Target, a phenylacetic acid degradation protein from Sphingomonadales: MSEGQRDGSVLFTLPPFALAMGMTLAADEDGSPIVTMQFGAHSEGRPGFLHGGAIGGLLEMAGFAALSVHLARNGVNQRMKPINISIEYLRAGLPQPVYAIGQVVRAGRRVANVRVEAWQSDRAVPIASCWMNFHLAAPKG

Starting minibinder, 64 residues: MKSLKVFKDKSGKILYFVEFEKDGKEYSAFFTKDGDDIFIVVSNSKDLELIKELIREEFPELFQ

The site spans the target's N-terminal loop, its L25–P33 strands and turn, and a helix bearing A65, S68, V69, A72 and R73. The binder meets it mainly with four strands, and all mutations are in the binder. Structures and outcomes alike are computed predictions, not measurements.

## Trial 1

Does K5I+T32Y+V41Q give the target a stronger predicted partner than the starting design?

Prediction: No, a far weaker one. No reliable pose emerges. Binder T32 lay against target A72 and R73, and binder V41 against target F12 and S68. Tyrosine may crowd the first spot, and polar glutamine may suit the second poorly.

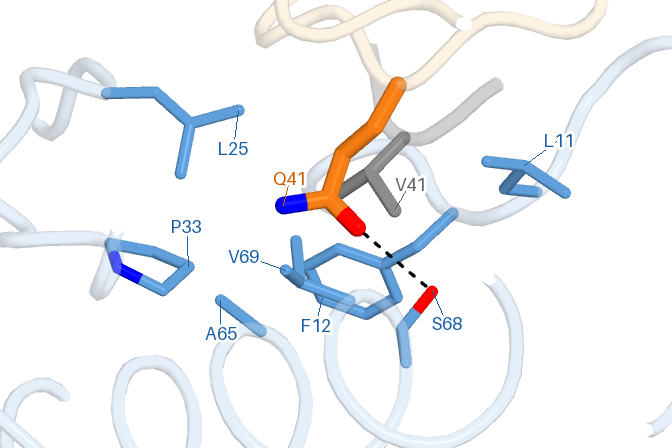
V41Q near target F12, S68 and V69, with the old side chain gray, the new orange and target residues blue. Dashes in these pictures mark polar contacts in a single prediction; a bond that most other predictions lack is treated as absent in the text.

## Trial 2

D9Q+F17E+F30V is predicted to impair recognition of the target. True?

Prediction: True, severely. The model cannot place the binder with confidence. Both phenylalanines covered target A26 and A27, a nonpolar patch that charged glutamate and small valine probably serve badly.

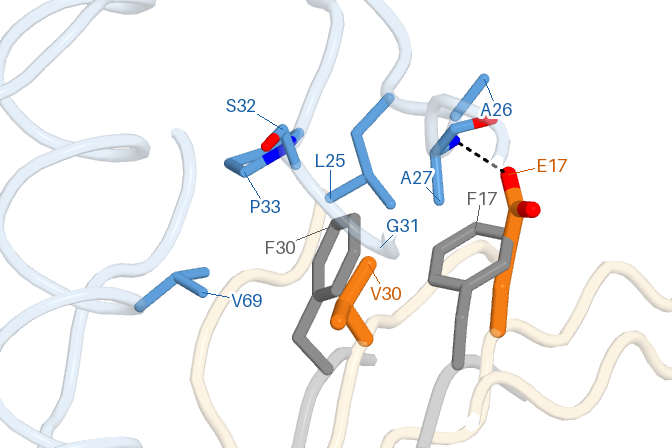
F30V and F17E near target A26, A27 and P33.

## Trial 3

Is the F30L+D37L variant predicted to bind more or less avidly than the current lead?

Prediction: Far less avidly. Again the pose is uncertain. Binder D37 only grazed target R6, whereas binder F30 touched target A26, A27, P33 and V69, so losing the ring is the likelier cause.

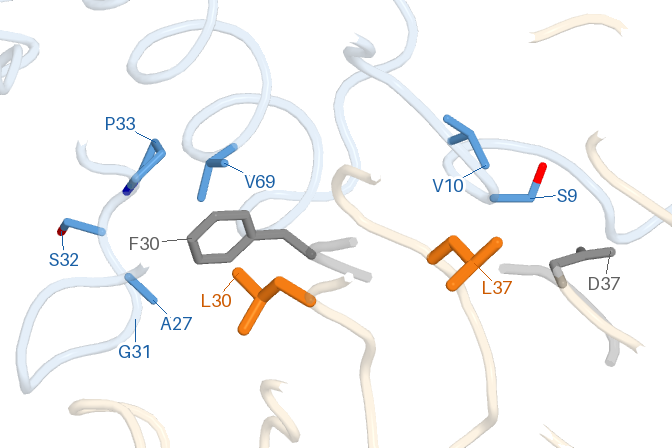
F30L and D37L with target S9, A27, P33 and V69.

## Trial 4

Does F7G+F17Y make a stronger predicted partner?

Prediction: No, a far weaker one. Binder F7 rested on target A27 and the E29–G31 turn; glycine, lacking a side chain, only brushes target D30 and R73. Binder Y17 keeps target A27 but loses A26.

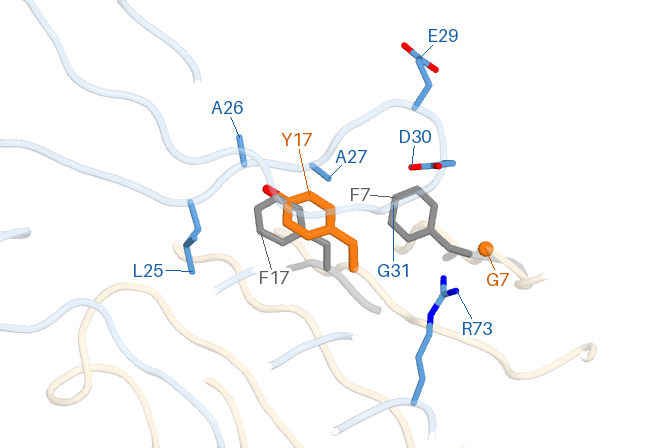
F7G and F17Y beside target A27 and E29–G31.

## Trial 5

T32L+D37K+K46Q is expected to impair recognition. True?

Prediction: Not true; recognition improves, and this becomes the current lead. Binder L32, in strand 3, meets target A72 and R73 as threonine did, but with more nonpolar surface. Binder loop residue Q46 gains contact with target P16 and L19, while binder K37 stays marginal. Binder D9 also forms a salt bridge with target R73. No one mutation can be credited.

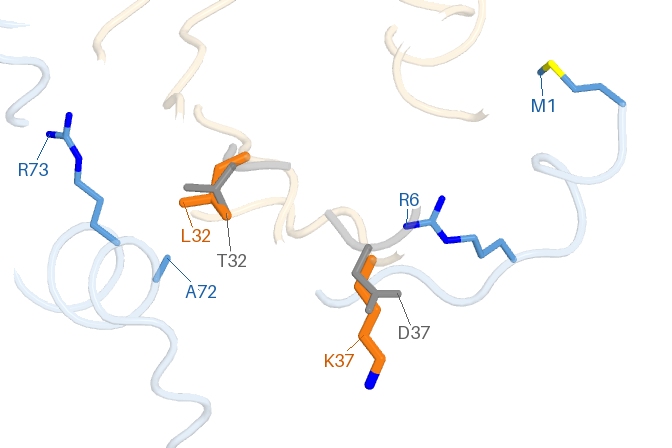
T32L and D37K with target R6, A72 and R73.

## Trial 6

Does F30N+L48M bind more or less avidly in the model?

Prediction: Far less avidly. No dependable pose is found. Small, polar asparagine probably cannot replace the binder's ring on target A27 and P33, though binder L48, which touched target V10, changes too.

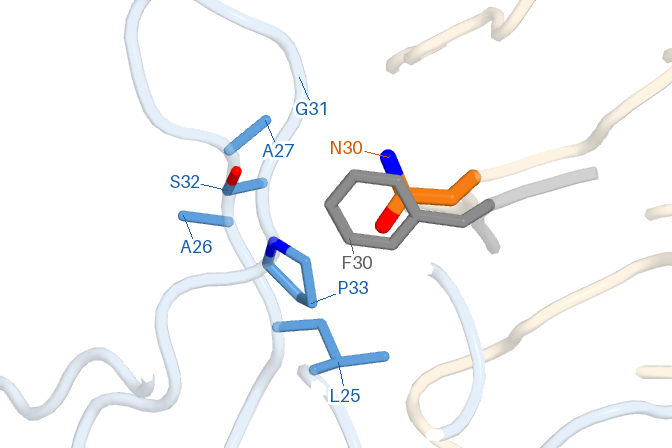
F30N near target A27 and P33.

## Trial 7

Is F17W+L32E+I38L a stronger predicted partner than the current lead?

Prediction: No, a far weaker one. Binder W17 still covers target L25–A27, and binder L38 gains a backbone hydrogen bond to target S9. But binder E32 largely loses target A72 and R73, and the pose shifts. The nearby arginine apparently does not make an acid welcome.

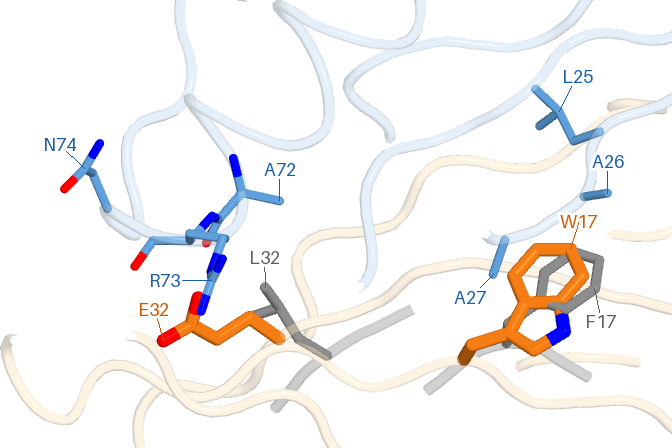
F17W and L32E with target L25–A27, A72 and R73.

## Trial 8

F17M+D36Y+K52R is predicted to impair recognition. True?

Prediction: True, severely. Binder M17 retains target L25–A27, binder Y36 reaches target M1, and binder R52 hydrogen-bonds to the target G8 backbone. Flexible methionine may cover the strand less well than a ring, but these contacts do not explain the drop.

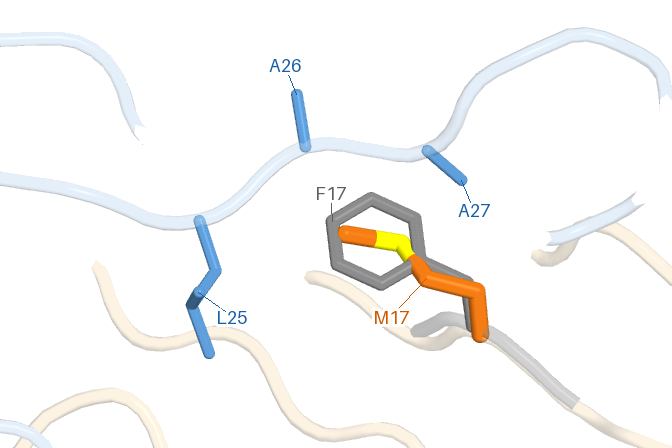
F17M beside target L25–A27.

## Trial 9

Is D36L+V41F+Q46E expected to bind more or less avidly?

Prediction: Less avidly. Binder V41, in strand 4, sat against target S68, V69 and A72. Phenylalanine instead meets target F12, L14, L25 and A65 in a shifted pose, perhaps because it is too large. Binder E46 loses target P16 and L19.

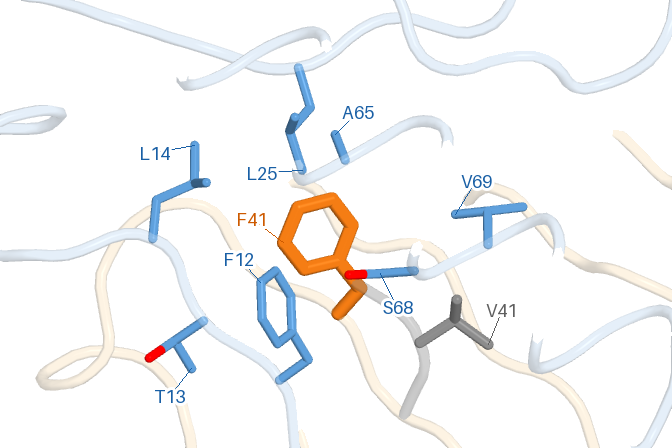
V41F among target F12, L14, L25 and A65.

## Trial 10

Does R56K+F63L give the target a stronger predicted partner?

Prediction: No, a far weaker one. Binder helix position 56 loses target M1, and position 63 has no steady contact either way. The binder's salt bridge to target R73 and backbone bond from V41 to target F12 disappear, for no evident reason.

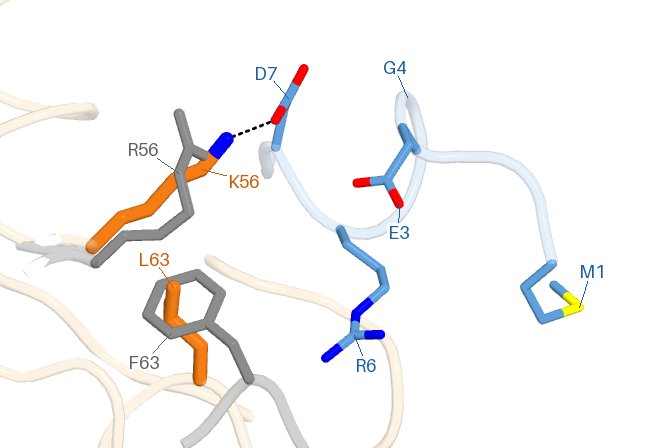
R56K and F63L near target M1, R6 and D7.

## Trial 11

K37Q+V41M+S43W is expected to impair recognition. True?

Prediction: True, severely. Binder W43 spreads over target L14, L19 and M23–L25, and binder M41 reaches target L25 and P33. Yet both lose their backbone bonds to target F12, and the pose shifts. The added bulk probably disrupts strand pairing.

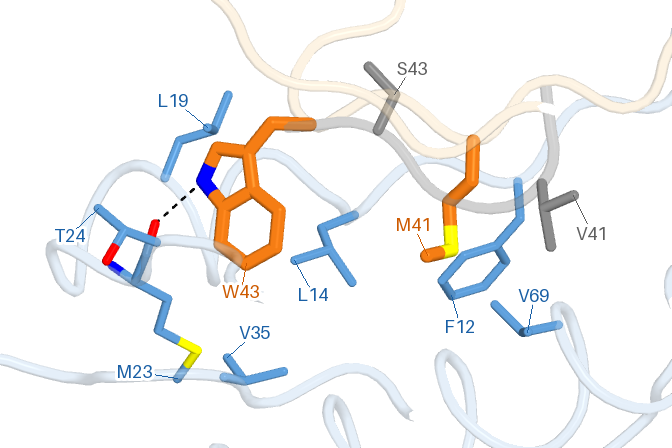
S43W and V41M with target F12, L14, L19 and M23.

## Trial 12

Is F30Y+I40W+L62S predicted to bind more or less avidly?

Prediction: About equally avidly, so the current lead stays. Binder Y30 keeps a ring on target A27 and P33 and adds hydrogen bonds to the backbone of target G31 and S32. Binder W40 keeps target V10 and L11 but loses its backbone bond to S9. Gains and losses may cancel.

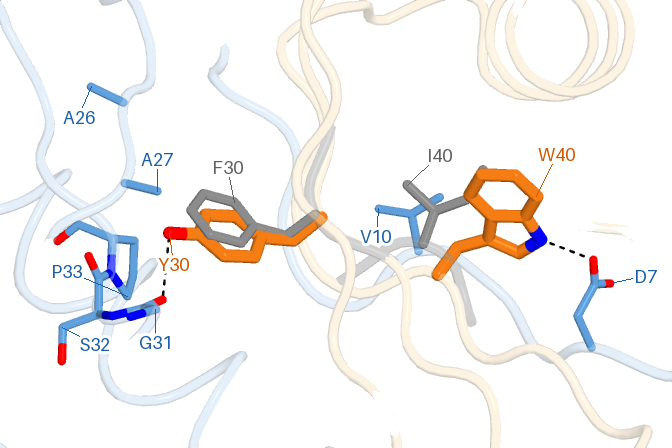
F30Y and I40W with target V10, A27 and G31–P33.

## Trial 13

Does F30Y+L32E+K33R make a stronger predicted partner?

Prediction: No, a far weaker one. Binder Y30 makes the same hydrogen bonds as before, and binder R33 has no steady contact. Suspicion falls on binder E32, which again pulls away from target A72 and R73 as the pose shifts.

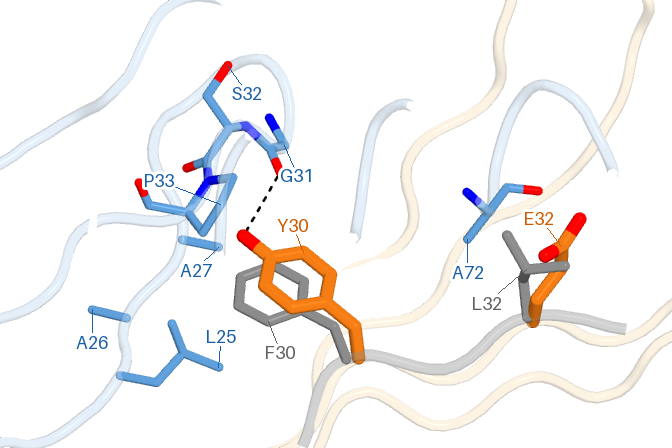
F30Y and L32E with target G31–P33 and A72.

## Trial 14

F7L+F17Y+D34L is predicted to impair recognition. True?

Prediction: True, severely. No trustworthy pose remains. Binder D34 only skimmed target G75, so the likelier trouble is changing both rings over target L25–G31, with leucine perhaps a poor substitute for flat phenylalanine.

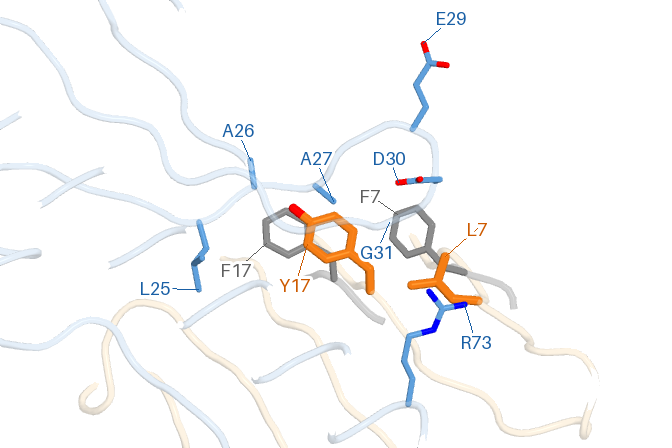
F7L and F17Y near target L25–A27 and E29–G31.

## Trial 15

Does F39H+V41A+R56K bind more or less avidly in the model?

Prediction: Less avidly. Binder A41 leaves the target helix for target L11 and F12, suggesting alanine is too short to hold the pose. Binder H39 trades target S9 for G8 and L11, and binder position 56 again loses target M1.

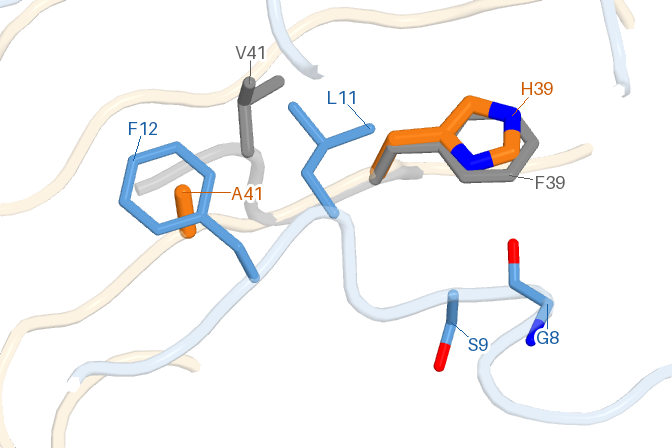
V41A and F39H near target G8, L11 and F12, with the old binder laid onto the new pose.

## Trial 16

Is F17Y+K33G a stronger predicted partner?

Prediction: No, a weaker one. Binder Y17 stays on target A26 and A27 but exchanges packing on target L25 for a hydrogen bond to its backbone. That may be a poor trade, or glycine may loosen the binder's strand 3.

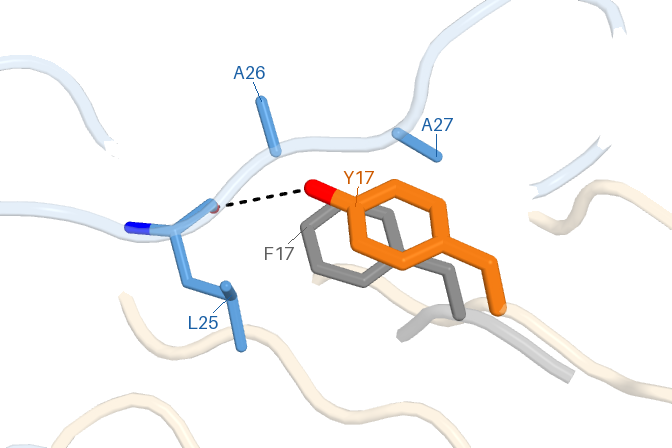
F17Y beside target L25–A27.

## Trial 17

F7I+L62F+F63I is expected to impair recognition. True?

Prediction: True, severely. Binder I7 keeps target D30 and G31 but loses A27 and E29, suggesting that spanning the turn takes a ring. Binder F62 and I63 merely graze target R6.

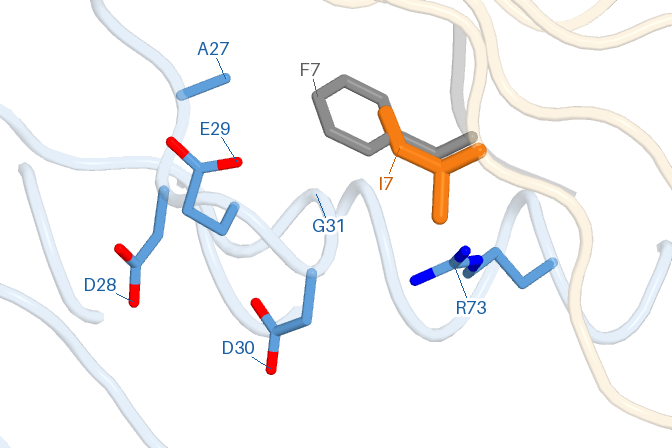
F7I beside target A27 and E29–G31.

## Trial 18

Is S45T+K52R predicted to bind more or less avidly?

Prediction: More avidly, and it becomes the current lead. In the binder's helix, K52 touched target G8; arginine, with its broader hydrogen-bonding group, packs against and bonds to target Q5. The binder I40 backbone also bonds to Q5, while binder T45 still only brushes target T13. Arginine looks the likelier contributor, though it did not rescue trial 8.

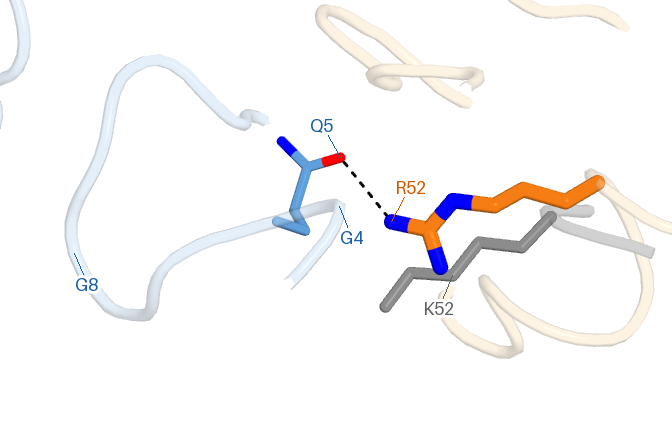
K52R near target G4, Q5 and G8.

## Trial 19

Does S11K+V42L+L48I give the target a stronger predicted partner?

Prediction: No, a roughly equivalent one, so the current lead stays. Binder L42 keeps target L25 and A65 and adds F12, P33 and V69. Binder I48 still touches target L11, and binder K11 has no steady contact. The binder F7 backbone bond to target R73 is lost, possibly offsetting the extra packing.

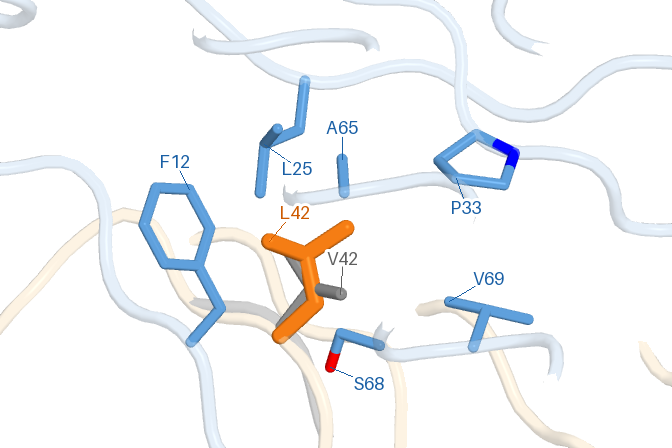
V42L among target F12, L25, P33 and A65.

## What this target wants

The best design comes from trial 18 and carries T32L+D37K+S45T+K46Q+K52R. Its modelled interface is confident, and it is predicted to bind far better than the start.

Final sequence: MKSLKVFKDKSGKILYFVEFEKDGKEYSAFFLKDGDKIFIVVSNTQDLELIRELIREEFPELFQ

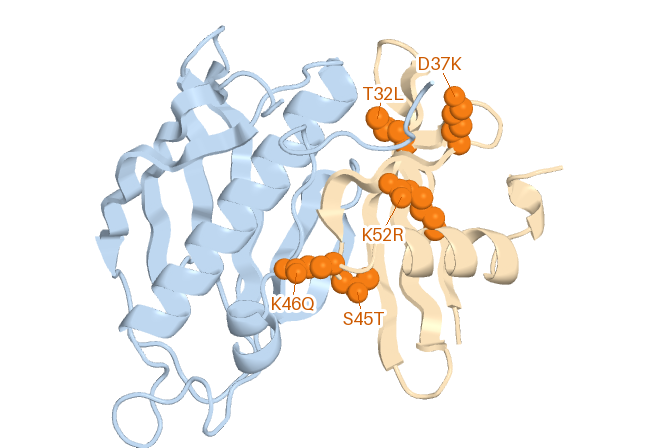
The final complex, with the target pale blue, the binder pale orange and side chains that differ from the start as orange spheres.

Every trial combines mutations, so preferences at single positions are inferences. The predictions favor aromatic rings over the target's L25–P33 segment: phenylalanine at binder positions 7 and 17, and phenylalanine or tyrosine at 30. They also favor nonpolar leucine at binder 32, against target A72.

In the binder's strand 4, they favor valine at 41 against the target helix, valine or leucine at 42 against target L25 and A65, and small serine at 43, preserving backbone pairing with target F12 and L14. In the binder's helix, leucine or isoleucine at 48 suits target L11, and arginine at 52 can engage target Q5.

The predictions argue against removing the binder's rings, placing glutamate at 32, resizing 41 or adding bulk at 43. Extra contacts bring no predicted gain when they come with a shifted pose.